# Fitting a minibinder to an acidic face of a DMP19 domain protein

A surface that mixes acidic side chains, polar groups and exposed aromatic rings sets a binder an awkward problem: it must cover the greasy patches without stranding charges away from water. The target here, a DNA mimic protein DMP19 C-terminal domain-containing protein from Flavobacterium, presented such a surface to a helical minibinder of 93 residues.

Target sequence: MSEIEKALLIKDETESILKIQEILWKKTELFDDFENLNEAEQTFLYVEILEAEINNGGFDQFFFNSSGDYATETLEALKRIGATKTAKLVEEAYSYFPENPIPKNNEKRREILENIDEQTSEKWTQLEDKFYLYEENIGSLVLDYVRKNINDFK

Starting binder sequence: LLLFEFLLAQAMTTPDPKARARYMELLGEAGKKLTDAQIEDFKRHLRRPGLKNANPAIGAEMIEKGVLPTEIAEEWKDLLAEKFPEEVAERLR

All structures and effects came from computation, not from experiment. Each design mutated the parent sequence, meaning the best binder up to that point, and only improvements were carried forward.

## The first helix and the helices beside it

Isoleucine in place of Leu1, together with arginine in place of Leu3, boosted predicted affinity for the target. Leu1 had only grazed target Phe31 and Ser66, whereas Ile1 made a backbone hydrogen bond to target Asp32. Arg3 lay against target Trp25, as the leucine had. Neither mutation could be credited alone, and both entered the parent sequence.

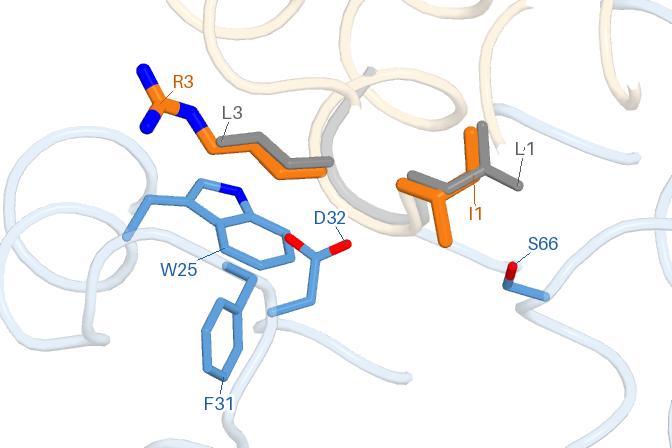
Ile1 and Arg3 near target Trp25, Phe31, Asp32 and Ser66, with old side chains gray, new ones orange and target residues blue. The close-ups each come from a single predicted structure, whose polar contacts are dashed; the description keeps to bonds found in a majority of the models.

With isoleucine in place of Glu5 and proline in place of Leu26, computed binding strength was far lower than for the parent sequence. Position 5 lost its hydrogen bonds to the side chain and backbone of target Ser66, and position 26 let go of target Glu22. Proline may also have strained the second helix.

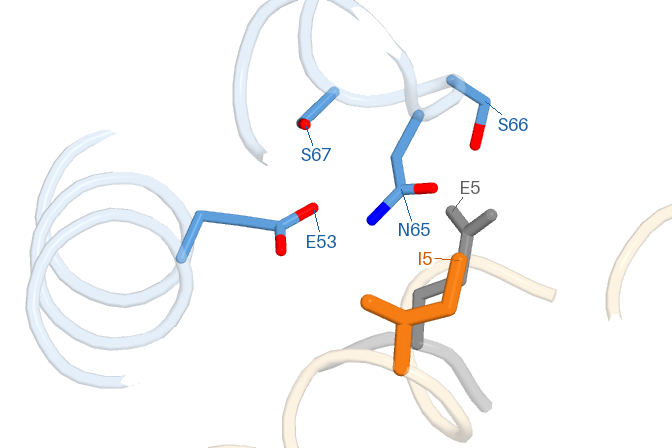
Isoleucine in place of Glu5, near target Asn65 and Ser66.

Carrying glutamate in place of Lys52, the binder was expected to track the parent sequence closely. It gave up a salt bridge to target Glu128 and contact with target Gly57, which suggested that both were dispensable.

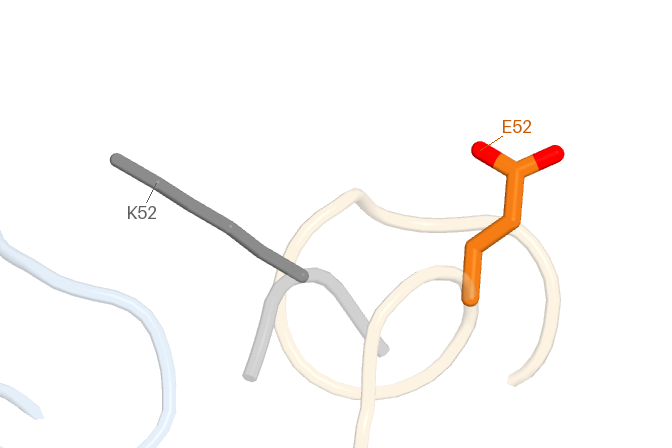
Glutamate in place of Lys52, with the old binder overlaid on the new pose.

Asparagine in place of Leu2, plus phenylalanine in place of Lys33, seemed to hurt modelled binding. Leu2 had nestled among target Trp25, Phe34, Ile49, Ser66, Ser67 and Tyr70, while Asn2 offered just a backbone hydrogen bond to that Ser66. Position 33 had no stable contact before or after, making the lost hydrophobic packing the likelier cause.

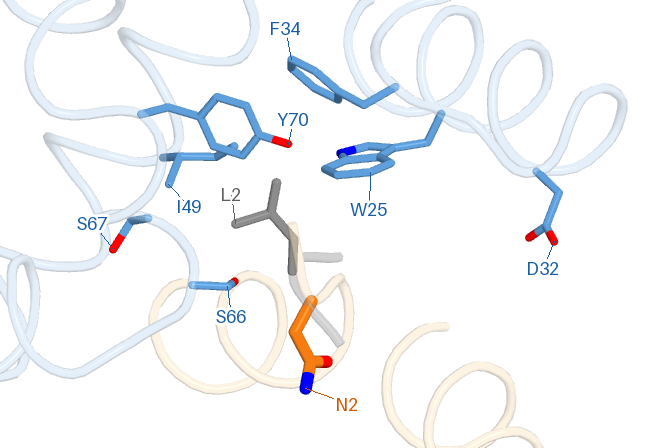
Asparagine in place of Leu2, near target Trp25, Phe34, Ile49 and Tyr70.

By prediction, proline in place of Arg3 and phenylalanine in place of Leu7 made binding no different. Pro3 kept contact with target Trp25 and added target Phe31. Phe7 also reached that tryptophan, where Leu7 had merely brushed target Gln21. Proline often fits a helix's first turn, which may explain the tolerance.

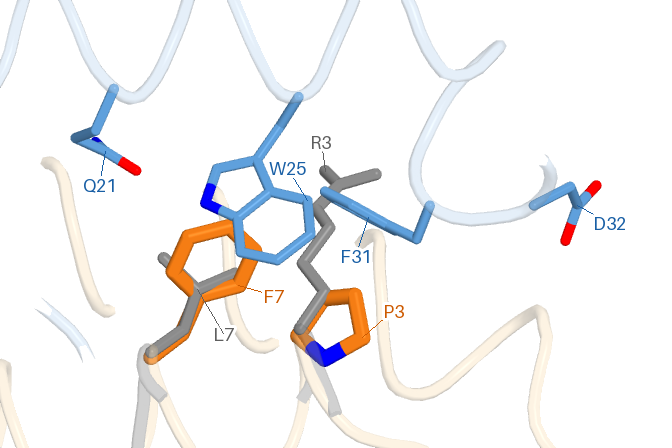
Pro3 and Phe7 in place of Arg3 and Leu7, near target Trp25 and Phe31.

## Around the target's Phe64 and Trp25

Leucine in place of Ile1, paired with tyrosine in place of His45, left predicted affinity about the same. Position 1 lost its hydrogen bond to target Asp32. Tyr45 stayed against target Phe64 but exchanged a hydrogen bond to target Arg110 for bonds to target Asn56 and Gln61. The two effects may have been small, or may have cancelled.

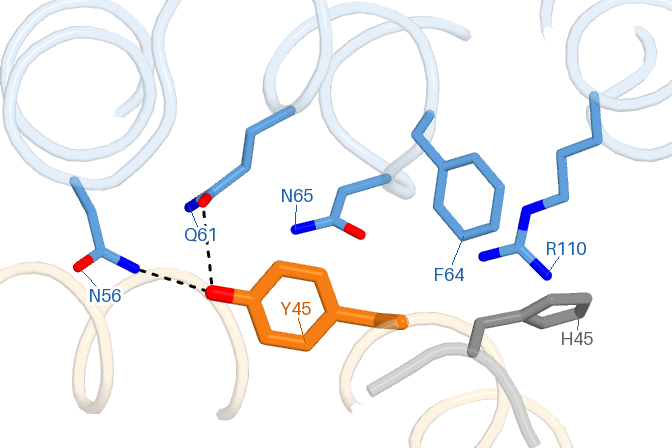
Tyrosine in place of His45, near target Asn56, Gln61 and Phe64.

Computed binding for alanine in place of Phe6 and valine in place of Tyr23 fell below that of the parent sequence. The Phe6 ring had touched target Gln21, Trp25, Glu48, Ile49 and Ala52, of which alanine reached only Ile49. Val23 kept target Leu18 but lost target Gln21. Either smaller side chain could have left a gap.

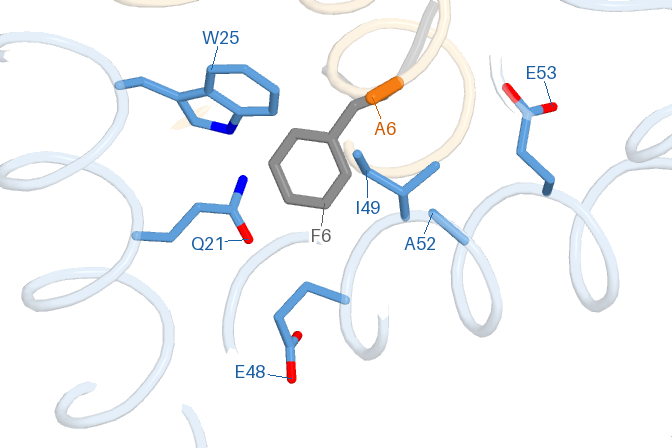
Alanine in place of Phe6, near target Trp25, Ile49 and Ala52.

With isoleucine in place of Lys33, the binder was predicted to keep pace with the parent sequence. Neither residue held a lasting contact with the target in this comparison.

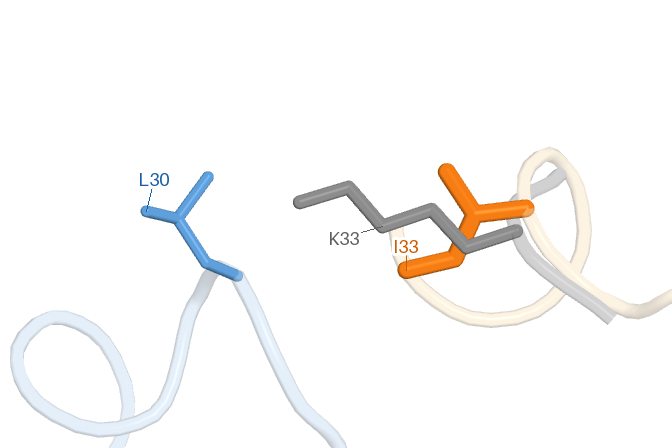
Isoleucine in place of Lys33, near target Leu30.

Alanine in place of His45 looked neutral for modelled binding. Alanine still touched target Phe64, although the packing and hydrogen bond with target Arg110 disappeared. The histidine ring apparently contributed little.

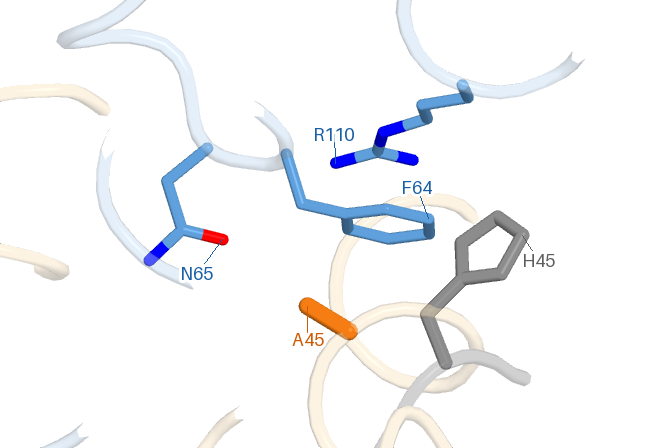
Alanine in place of His45, near target Phe64, Asn65 and Arg110.

In the prediction, histidine in place of Phe6 made binding weaker. Histidine retained target Gln21, Glu48 and Ile49 but lost target Trp25 and Ala52. This mutation isolated position 6, and suggested that a smaller, more polar ring filled the hydrophobic site poorly.

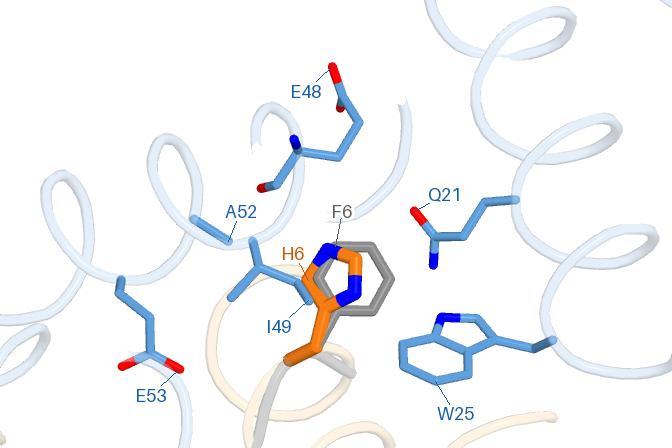
Histidine in place of Phe6, near target Gln21, Trp25 and Ala52.

## The target's first helix and its Asp60 region

Leucine in place of Ala19 compromised predicted affinity. Alanine had skimmed target Thr14 and Leu18, while leucine pressed against target Thr14 and Glu15. Elsewhere, binder Tyr23 lost its packing with target Gln21, and binder Gln10 with target Ala52. The extra bulk may have nudged the helices out of position.

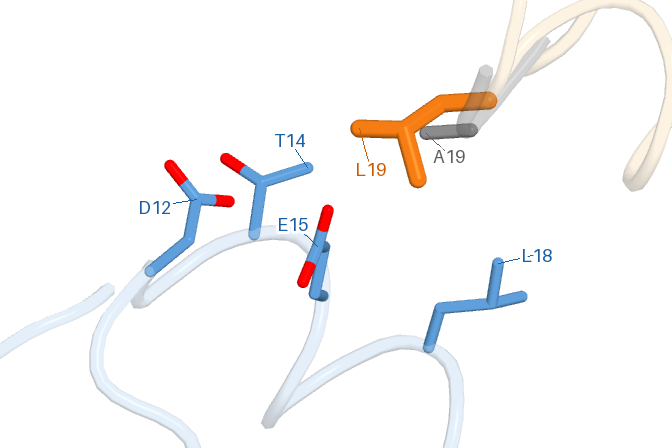
Leucine in place of Ala19, near target Thr14, Glu15 and Leu18.

Modelled binding strength for tyrosine in place of Arg48 was level with the parent sequence. Salt bridges to target Asp60 and Glu114 vanished, as did contact with target Leu113. Tyrosine perhaps compensated by hydrogen bonding to Asp60 and resting against both that residue and target Phe64.

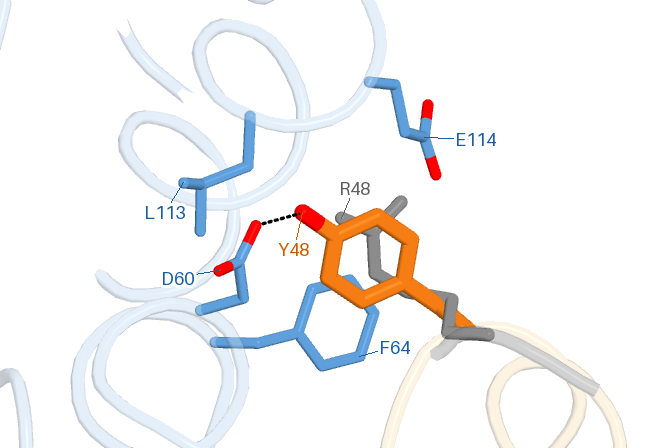
Tyrosine in place of Arg48, near target Asp60, Phe64 and Glu114.

Given asparagine in place of Pro49, the binder was predicted to outbind the parent sequence. Proline had hardly reached target Gly57 and Asp60, whereas asparagine hydrogen bonded to that aspartate and leaned on target Gln61. An amide makes a good donor to a carboxylate, and removing proline may also have eased the third helix. Asn49 was carried forward.

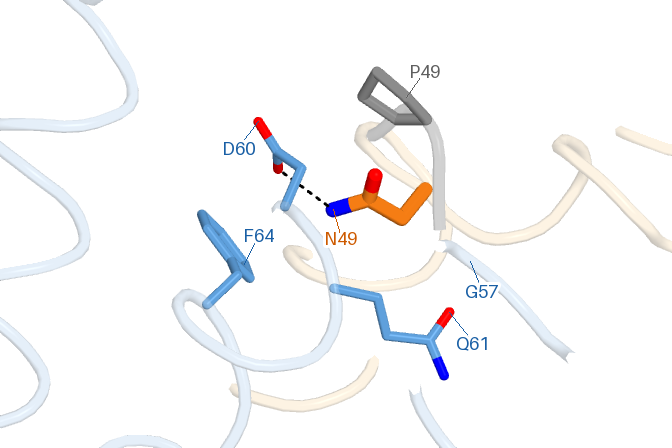
Asparagine in place of Pro49, near target Asp60 and Gln61.

## The target's Asn56 and the binder's first helix

Isoleucine in place of Leu2, with tyrosine in place of Asn53, appeared to harm computed binding. Ile2 kept all of leucine's neighbours except target Ser67. Tyr53 still touched target Asn56, but hydrogen bonds to target Tyr132 and to the backbone of target Asn55 and Asn56 were gone. That loss was a plausible cause, though isoleucine's different shape could also have mattered.

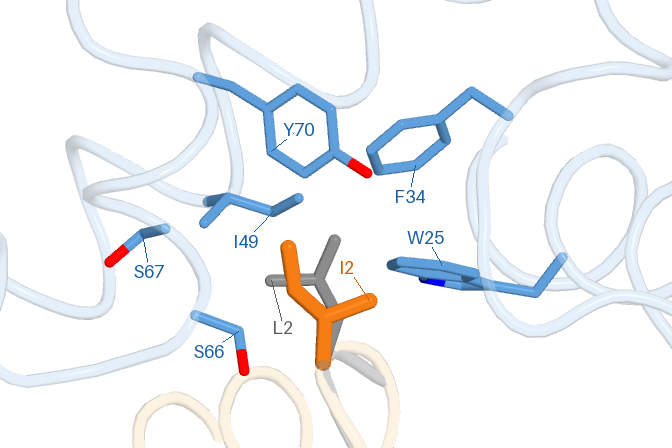
Isoleucine in place of Leu2, near target Trp25, Ser67 and Tyr70.

According to the model, phenylalanine in place of Leu8 made binding stronger. Both side chains only brushed target Asn56, so the local contacts did not explain the gain, although binder Asp41 regained a salt bridge to target Arg110 elsewhere. Phe8 joined the parent sequence.

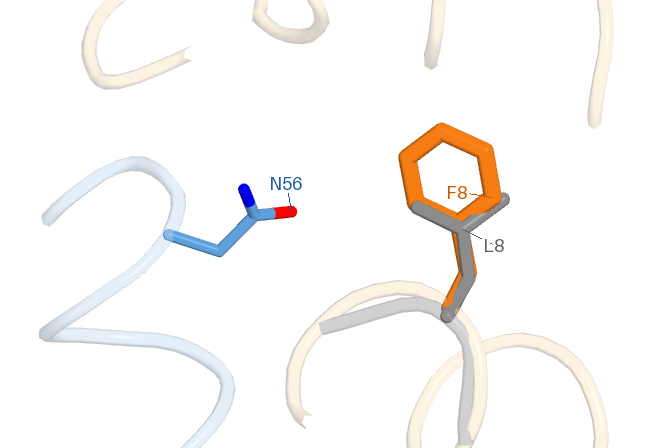
Phenylalanine in place of Leu8, near target Asn56.

Glutamine in place of Thr13 preserved predicted affinity. Both residues sat against target Asn55 and Asn56, and glutamine added a hydrogen bond to the latter. That bond may only have repaid the cost of ordering a longer side chain.

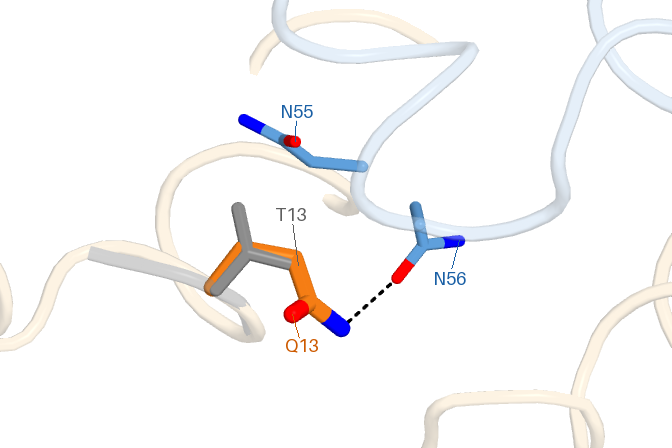
Glutamine in place of Thr13, near target Asn55 and Asn56.

For aspartate in place of Glu5 and histidine in place of Asn49, computed binding strength was lower than for the parent sequence. Aspartate, one carbon shorter, lost the hydrogen bonds to target Ser66. His49 kept the bond to target Asp60 and added packing on target Phe64, so position 5 was the likelier, though unproven, cause.

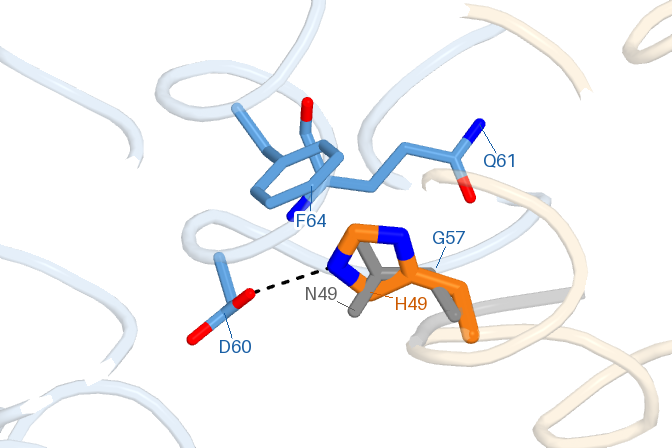
Histidine in place of Asn49, near target Asp60, Gln61 and Phe64.

With glutamine in place of Arg3, the binder was expected to match the parent sequence. Glutamine stayed against target Trp25 but dropped the salt bridge that Arg3 had by then formed with target Glu29, implying that the charge was optional.

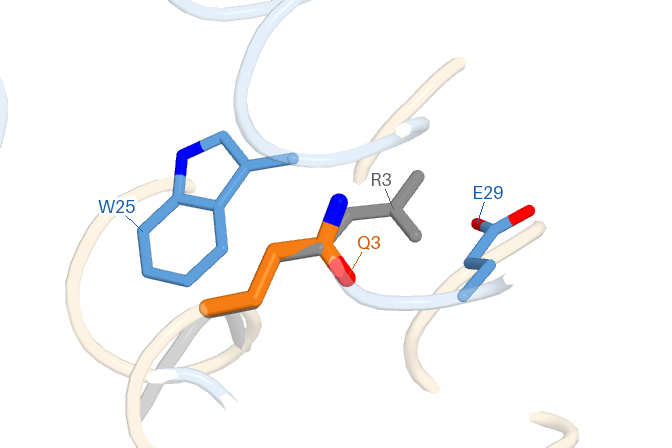
Glutamine in place of Arg3, near target Trp25 and Glu29.

## The interface as a whole

The best design combined Ile1, Arg3, Phe8 and Asn49. Its predicted binding was far better than that of the starting sequence, and its interface was modelled with confidence.

Final binder sequence: ILRFEFLFAQAMTTPDPKARARYMELLGEAGKKLTDAQIEDFKRHLRRNGLKNANPAIGAEMIEKGVLPTEIAEEWKDLLAEKFPEEVAERLR

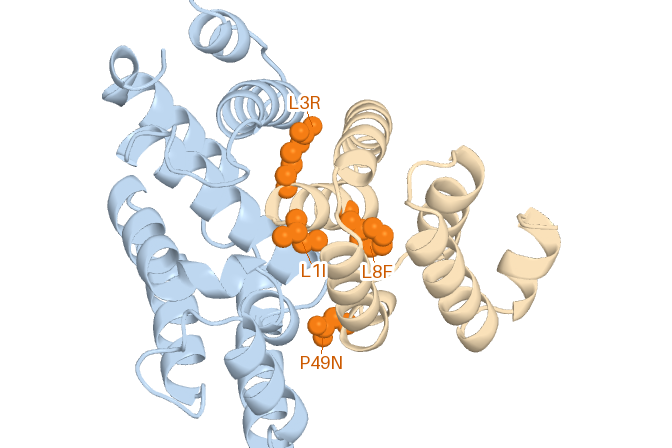
The final complex, with the target pale blue, the binder pale orange and side chains that differ from the start as orange spheres.

The predictions favored a first helix that laid Leu2 and Phe6 against the hydrophobic surface around target Trp25 and Ile49, with Glu5 long enough to hydrogen bond to target Ser66. They also favored phenylalanine at binder position 8, asparagine at 49 as a donor to target Asp60, and Asn53 beside target Asn55 and Tyr132. Single mutations supported the choices at positions 6, 8 and 49, while those at 2, 5 and 53 rested on paired ones.

Binder positions 3, 13, 33, 45, 48 and 52 tolerated the replacements tried, and several salt bridges proved expendable despite the target's acidity. The changes to avoid, on these predictions, were a smaller or more polar residue at 6, extra bulk at 19 and, less certainly, a polar residue at 2, a shorter or nonpolar one at 5, a smaller one at 23, proline at 26 and a large ring at 53.